Student: The target is isochorismatase from Cytophagales: MKALLIIDMQNGCLLPYTRRHDTPGVIGRINSLSEKFRLKKYPVIFIQHDGTAENELFPQTNDWALVADLVNHPSDILISKTAQDSFYQTSLQQTLSGFGITEIYITGSAADFCVDTTIKSALSKDYKITVISDCHTTEDKANLPAKTLIAYYNWIWSALAPTKYKVSVIKAAEFEE

The starting binder is: SLVVRAAPVNGRGIEAEIPADAPPEKVAEAMEIVIEAALALRESDDDVTDEDIEEALRRVRERVRELLRQ

The predicted pose of the binder on its target:
Amino acid sequence: MKALLIIDMQNGCLLPYTRRHDTPGVIGRINSLSEKFRLKKYPVIFIQHDGTAENELFPQTNDWALVADLVNHPSDILISKTAQDSFYQTSLQQTLSGFGITEIYITGSAADFCVDTTIKSALSKDYKITVISDCHTTEDKANLPAKTLIAYYNWIWSALAPTKYKVSVIKAAEFEE
Amino acid sequence: SLVVRAAPVNGRGIEAEIPADAPPEKVAEAMEIVIEAALALRESDDDVTDEDIEEALRRVRERVRELLRQ
């Protein structure tokens, strides 16, 4: 059984859309994937960061809300987290286990923070992981363009030594179900 | 405690609290209870009120509480 994870696609992380690389394109591709998952009755899971400890992204505020262009459905699952790792002190692992999910597809923001941390946490928990290479984003960091960081992290994930499974990295257009 | 939550209906999320150590099967059952309530609200006409949402939350929390007593 498969699930789609959509990490931290929140107003305070993404607005304005010029802040991160190709945010409208990323949202559009995520929406296409989530529709396919719902049609197959595979769970679609949104992760929202509660940034109260960082004095930002306070629950139930506009900054914390998922961006409006991201499609959701009442069957979709919402999980709040306080760390970069989506598993840390959340219901994510019990939810995946309870629904018999062993294969997860990972999307969201930021590629080099919450997305990266969650991929590596899931790998250590023996999940079969597919990263959708054009469904995550980040912003410029110091002297590195966001596009360069996205390419580098996609390479890193494809190069990770396996646990039970090796991480797969594919484009959204390469997803077949 | 942890929270199980479905995506919002009319700007409000349907949710319930569960113990942090709840077994995975109880978490999945609680999540199904929450999703069922969220779907029922969406299938209502587009005039879902705050009172409708509050009643759904009360019913979900009671059903989840009963589930956890098992």

Tutor: Every structure and outcome here is predicted, and none comes from measurement.

Student: What's A7G+G13Y likely to do to binding?

Tutor: Likely enhance it. Binder loop residue 7 stops resting on the target's N72, but keeps its backbone hydrogen bond to D76 and adds one to P74. Y13 lies against the target's W64 and L78, where glycine made no lasting contact. Glycine's flexibility and tyrosine's broad ring could both help. This becomes the working design.

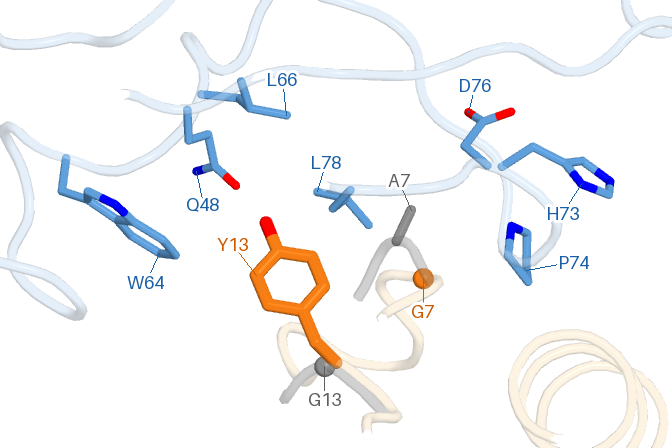
A7G+G13Y near target W64, P74, D76 and L78, with old side chains gray, new ones orange and target residues blue. Each close-up shows one of several predicted models, with close polar atoms joined by dashes; some don't hold up in repeat predictions, and the text doesn't count them.

Student: If V3T+G7I+Y13Q were made, would binding suffer?

Tutor: Yes, it's predicted to. T3, on the binder's strand, hydrogen-bonds to target S91 through the backbone. But I7 trades glycine's backbone bonds for packing against target F46, N72 and D76, and Q13 only grazes Q60 and W64. Either loss could outweigh the gain.

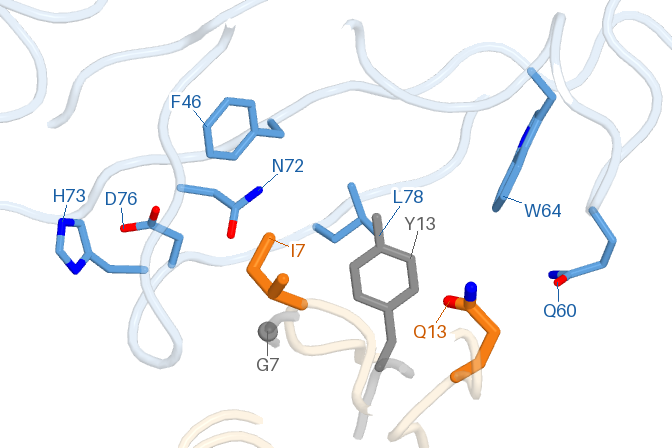
G7I+Y13Q near target F46, W64, N72 and D76.

Student: So if I introduce R5F+Y13M, does binding go down?

Tutor: Yes, predicted binding drops sharply, with no reliable placement of the binder. In the working design, strand residue R5 pairs its backbone with target L78, and both R5 and Y13 lean on that leucine. Replacing both may unsettle a shared anchor.

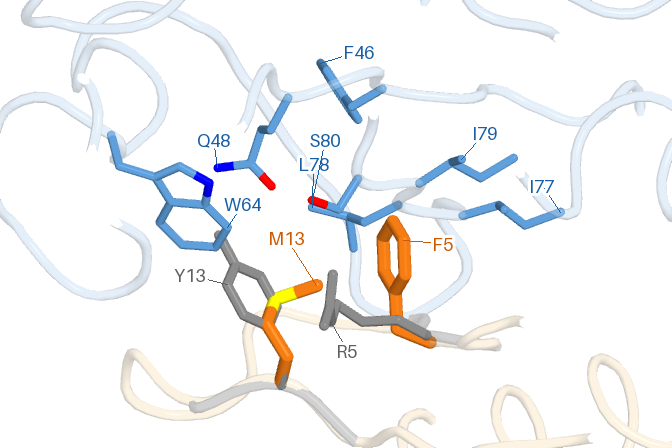
R5F+Y13M overlaid on the earlier pose, near target W64 and L78.

Student: If the binder carried V4Q, would it bind more strongly?

Tutor: No, predicted binding stays about the same. Valine had no stable contact, whereas glutamine's amide can reach the target's S91 and T95 and hydrogen-bonds to both. However, G7 swaps its bonds to P74 and D76 for one to N72, perhaps cancelling the benefit. The change isn't kept.

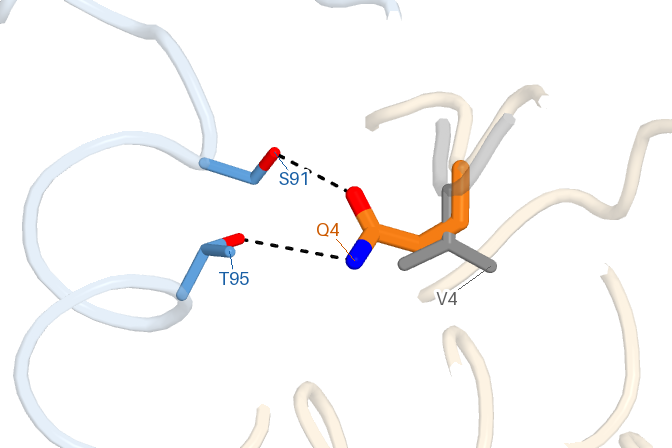
V4Q beside target S91 and T95.

Student: What's G7R+I35L+L39K likely to do?

Tutor: Likely diminish binding greatly; the complex becomes uncertain. I35 and L39, on the binder's first helix, normally touch target S75, with I35 also reaching I77. Reshaping that contact while adding two long, positive side chains may crowd the target's loop.

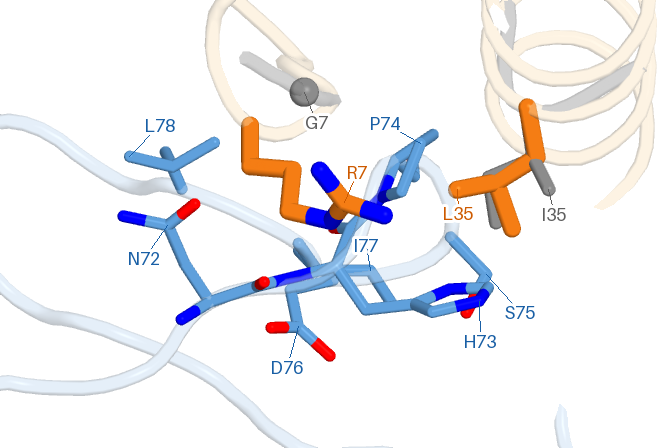
G7R+I35L overlaid on the earlier pose, near target P74, S75 and I77.

Student: If L39Q alone were made, would binding suffer?

Tutor: Yes, in the prediction it would. Q39 touches target P74 instead of S75, while the binder's loop loses the bond from G7 to D76 and V9's contact with P74. Nonpolar leucine seems to seat this region better than an amide does.

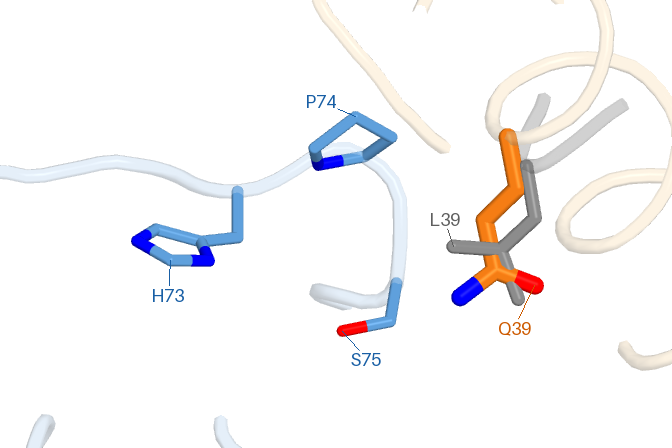
L39Q near target P74 and S75.

Student: So if I introduce R5Y+A6N, does binding go down?

Tutor: Yes, a steep drop is predicted, despite new contacts. Y5 lies against target W64, L78, I79 and S80, hydrogen-bonding to Q48 and the S80 backbone. N6 bonds to the D76 backbone, which alanine only brushed. Yet the backbone bonds from residues 5 and 7 disappear, suggesting that strand pairing matters more.

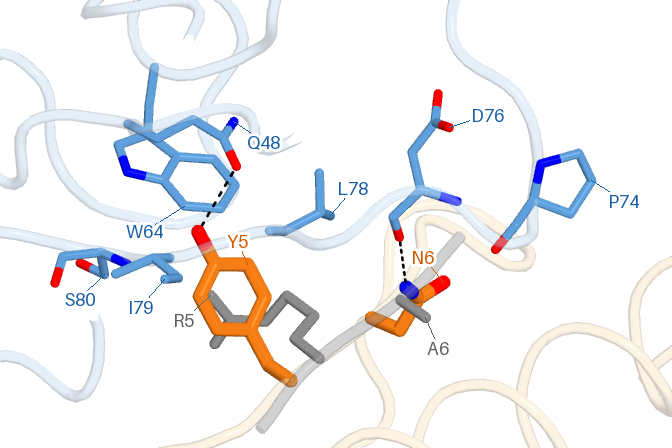
R5Y+A6N near target Q48, D76, L78 and S80.

Student: If the binder carried R5H+G7Y+I35T, would binding get stronger?

Tutor: No, it's expected to weaken greatly, and no dependable complex emerges. Rings replace the arginine at target L78 and the glycine at P74 and D76, while threonine offers I77 less nonpolar surface. Any of these could be responsible.

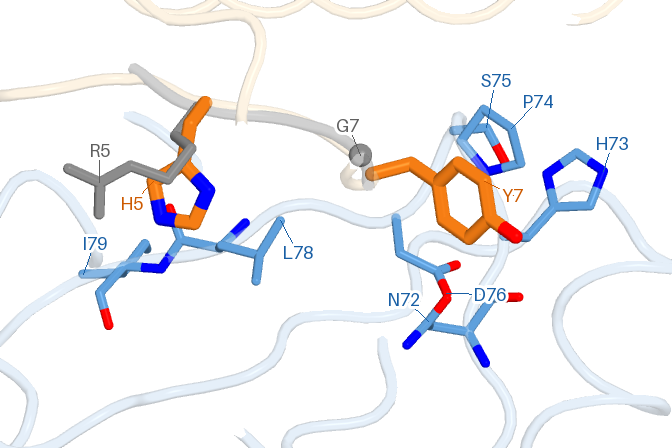
R5H+G7Y overlaid on the earlier pose, near target P74, D76 and L78.

Student: What's R5F+A38Y+R42Q likely to do?

Tutor: Likely diminish binding severely, leaving the binder's position unresolved. Its helix residues A38 and R42 normally sit against target P74, where tyrosine may be too bulky. R5 is replaced too, so the cause is unclear.

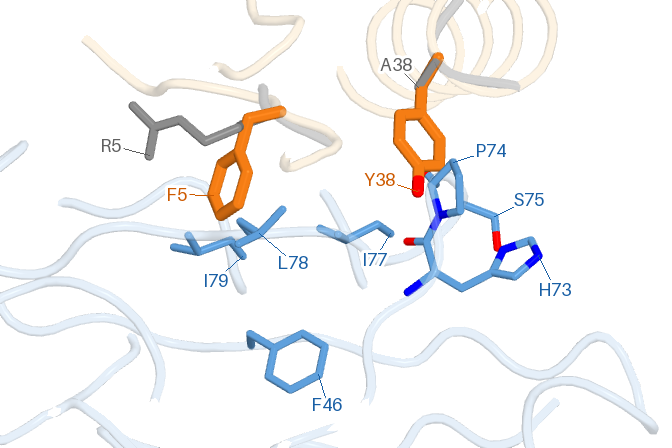
R5F+A38Y overlaid on the earlier pose, near target P74 and L78.

Student: If G7E+A38E were made, would binding suffer?

Tutor: Yes, heavily, according to the prediction, which finds no convincing fit. Two small residues next to target P74 become acidic. Crowding, buried charge or repulsion from target D76 might explain it.

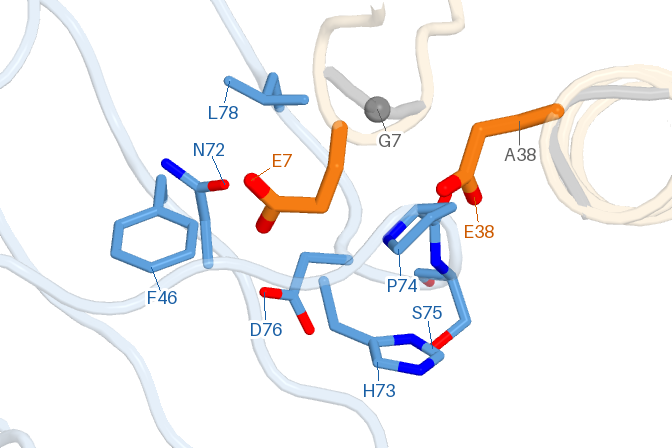
G7E+A38E overlaid on the earlier pose, near target P74 and D76.

Student: So if I introduce A20V, does binding go down?

Tutor: Yes, predicted binding drops. This binder loop residue keeps its backbone hydrogen bond to target Q94, and V3 gains one to S91, so the contacts don't explain the decline.

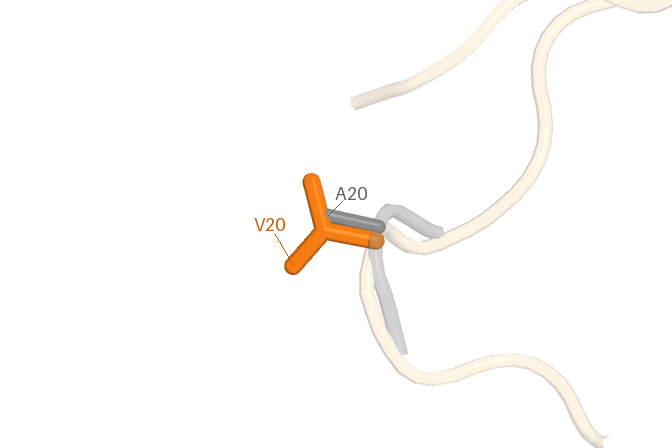
A20V, with no target residue close enough to draw.

Student: If the binder carried G7S, would binding get stronger?

Tutor: Yes, that's the prediction. S7 gives up glycine's backbone bonds and touches target L78. Meanwhile R5 gains a hydrogen bond to target S80, Y13 reaches Q60 and L39 meets P74, though P8, V9 and I35 each lose a contact. A small side chain may let the strand settle differently, so glycine's bonds are evidently dispensable. This is now the working design.

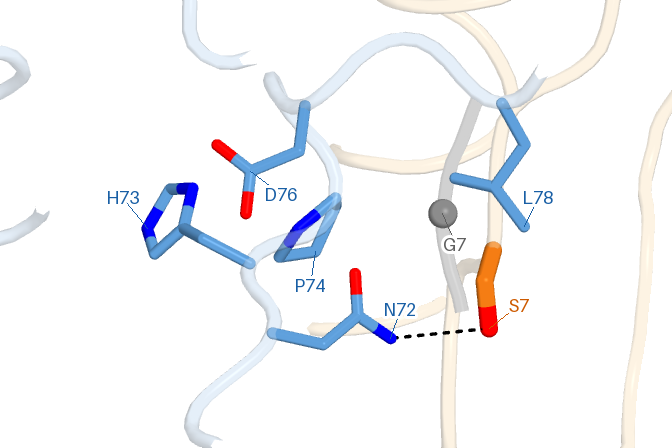
G7S near target P74, D76 and L78.

Student: What's V4Q+E32R likely to do to binding?

Tutor: Likely diminish it. Q4 hydrogen-bonds to target S91, but R32, on the binder's helix, loses the contact glutamate made with target F99. Since V4Q was neutral earlier, that loss is a plausible cause.

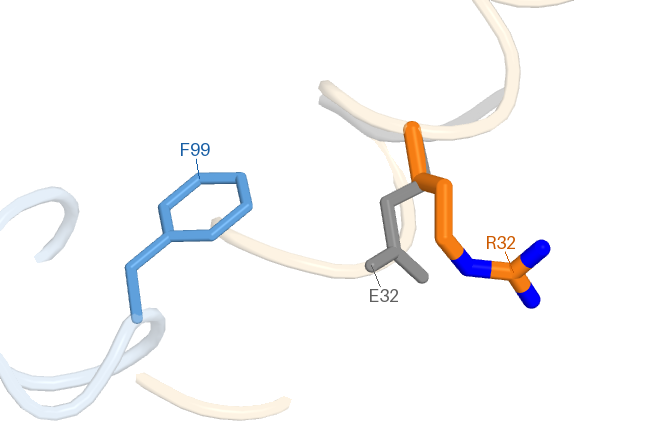
E32R beside target F99.

Student: If S7P were made, would binding suffer?

Tutor: Yes, predicted binding falls drastically, and the binder has no trustworthy placement. Serine sat against target L78. Proline restricts the backbone and lacks an amide hydrogen, which probably distorts the loop just beyond the paired strand.

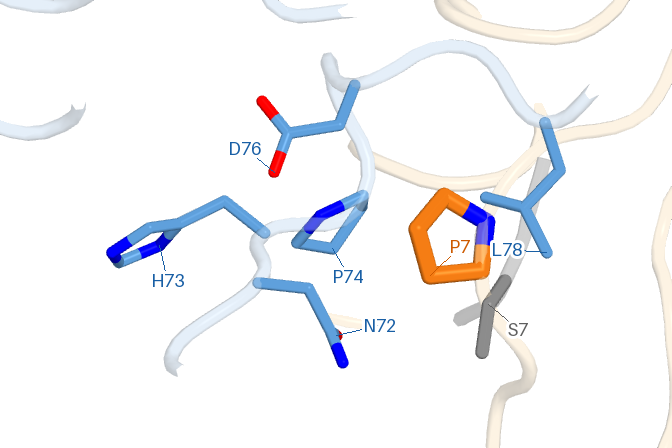
S7P overlaid on the earlier pose, near target D76 and L78.

Student: So if I introduce V4Q+N10P+E32R, does binding go down?

Tutor: No, it's predicted to go up. Q4 bonds to both target S91 and T95, R32 keeps the F99 contact, and R5 gains W64. Only N10P separates this mutant from V4Q+E32R, so proline makes the difference in this setting. N10 merely skimmed target N72 and P10 has no lasting contact, so it may act by stiffening the binder's loop. All three changes join the working design.

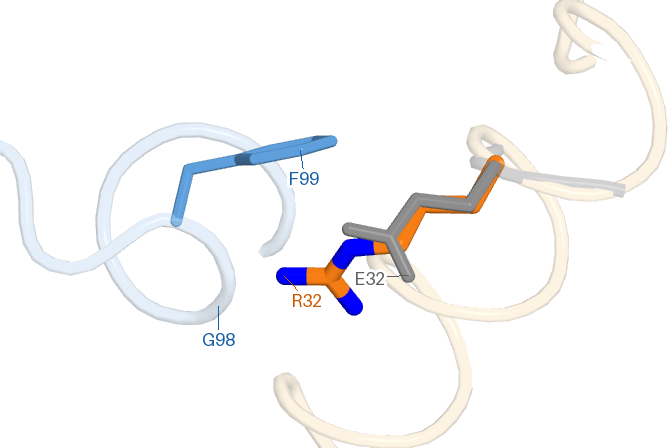
E32R near target G98 and F99.

Student: If the binder carried S7A+Y13P, would binding get stronger?

Tutor: No, it's expected to be far weaker, with no credible arrangement. By now S7 only brushes the target, while Y13 covers target Q60, W64 and L78. Alanine was tolerated at 7 in the starting binder, so suspicion falls on proline, which removes the aromatic ring and constrains the loop.

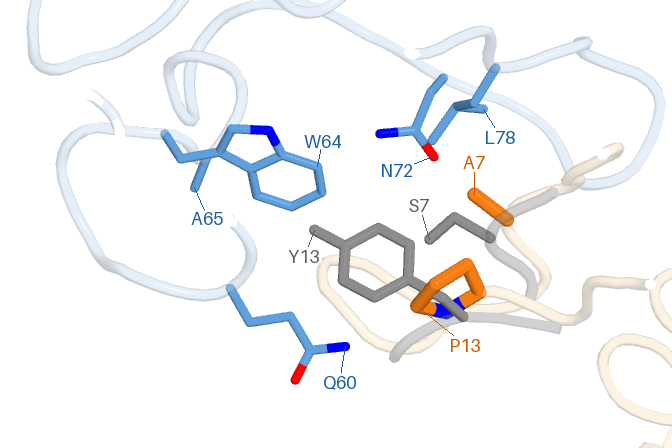
S7A+Y13P overlaid on the earlier pose, near target Q60, W64 and L78.

Student: Which design comes out best?

Tutor: The one carrying V4Q+A7S+N10P+G13Y+E32R, predicted to bind far better than the start: SLVQRASPVPGRYIEAEIPADAPPEKVAEAMRIVIEAALALRESDDDVTDEDIEEALRRVRERVRELLRQ

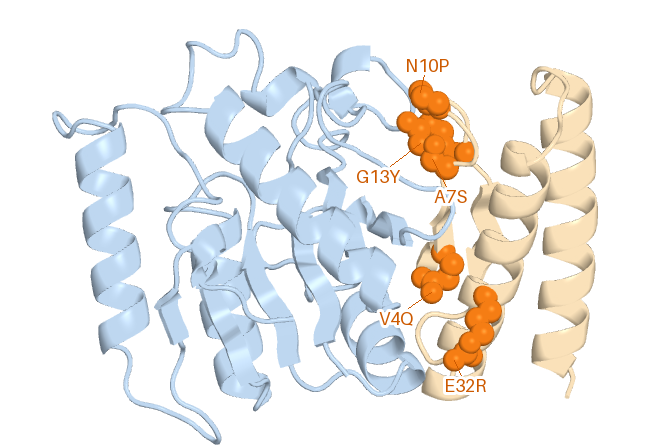
The final complex, with the target pale blue, the binder pale orange and changed side chains as orange spheres.

Student: What does this target want from a binder?

Tutor: The predictions favor a strand paired with target L78, with binder R5 reaching S80 and joining aromatic Y13 against W64. Binder L2 rests on target T90 and S91, and polar Q4 bonds to S91 and T95. The binder's loop does best with a small residue at 7, ideally serine, and with proline at 10 alongside Q4 and R32.

The binder's helix supplies mostly nonpolar packing: P24 and V27 at target Q94; A28, M31 and R32 around F99; I35 at S75; and A38, L39 and R42 at P74.

The predictions disfavor proline at 7, valine at 20 and glutamine at 39. Rings at 5, bulky or charged residues at 7 or 38, and losing Y13 also look risky, though those changes appear only in combinations.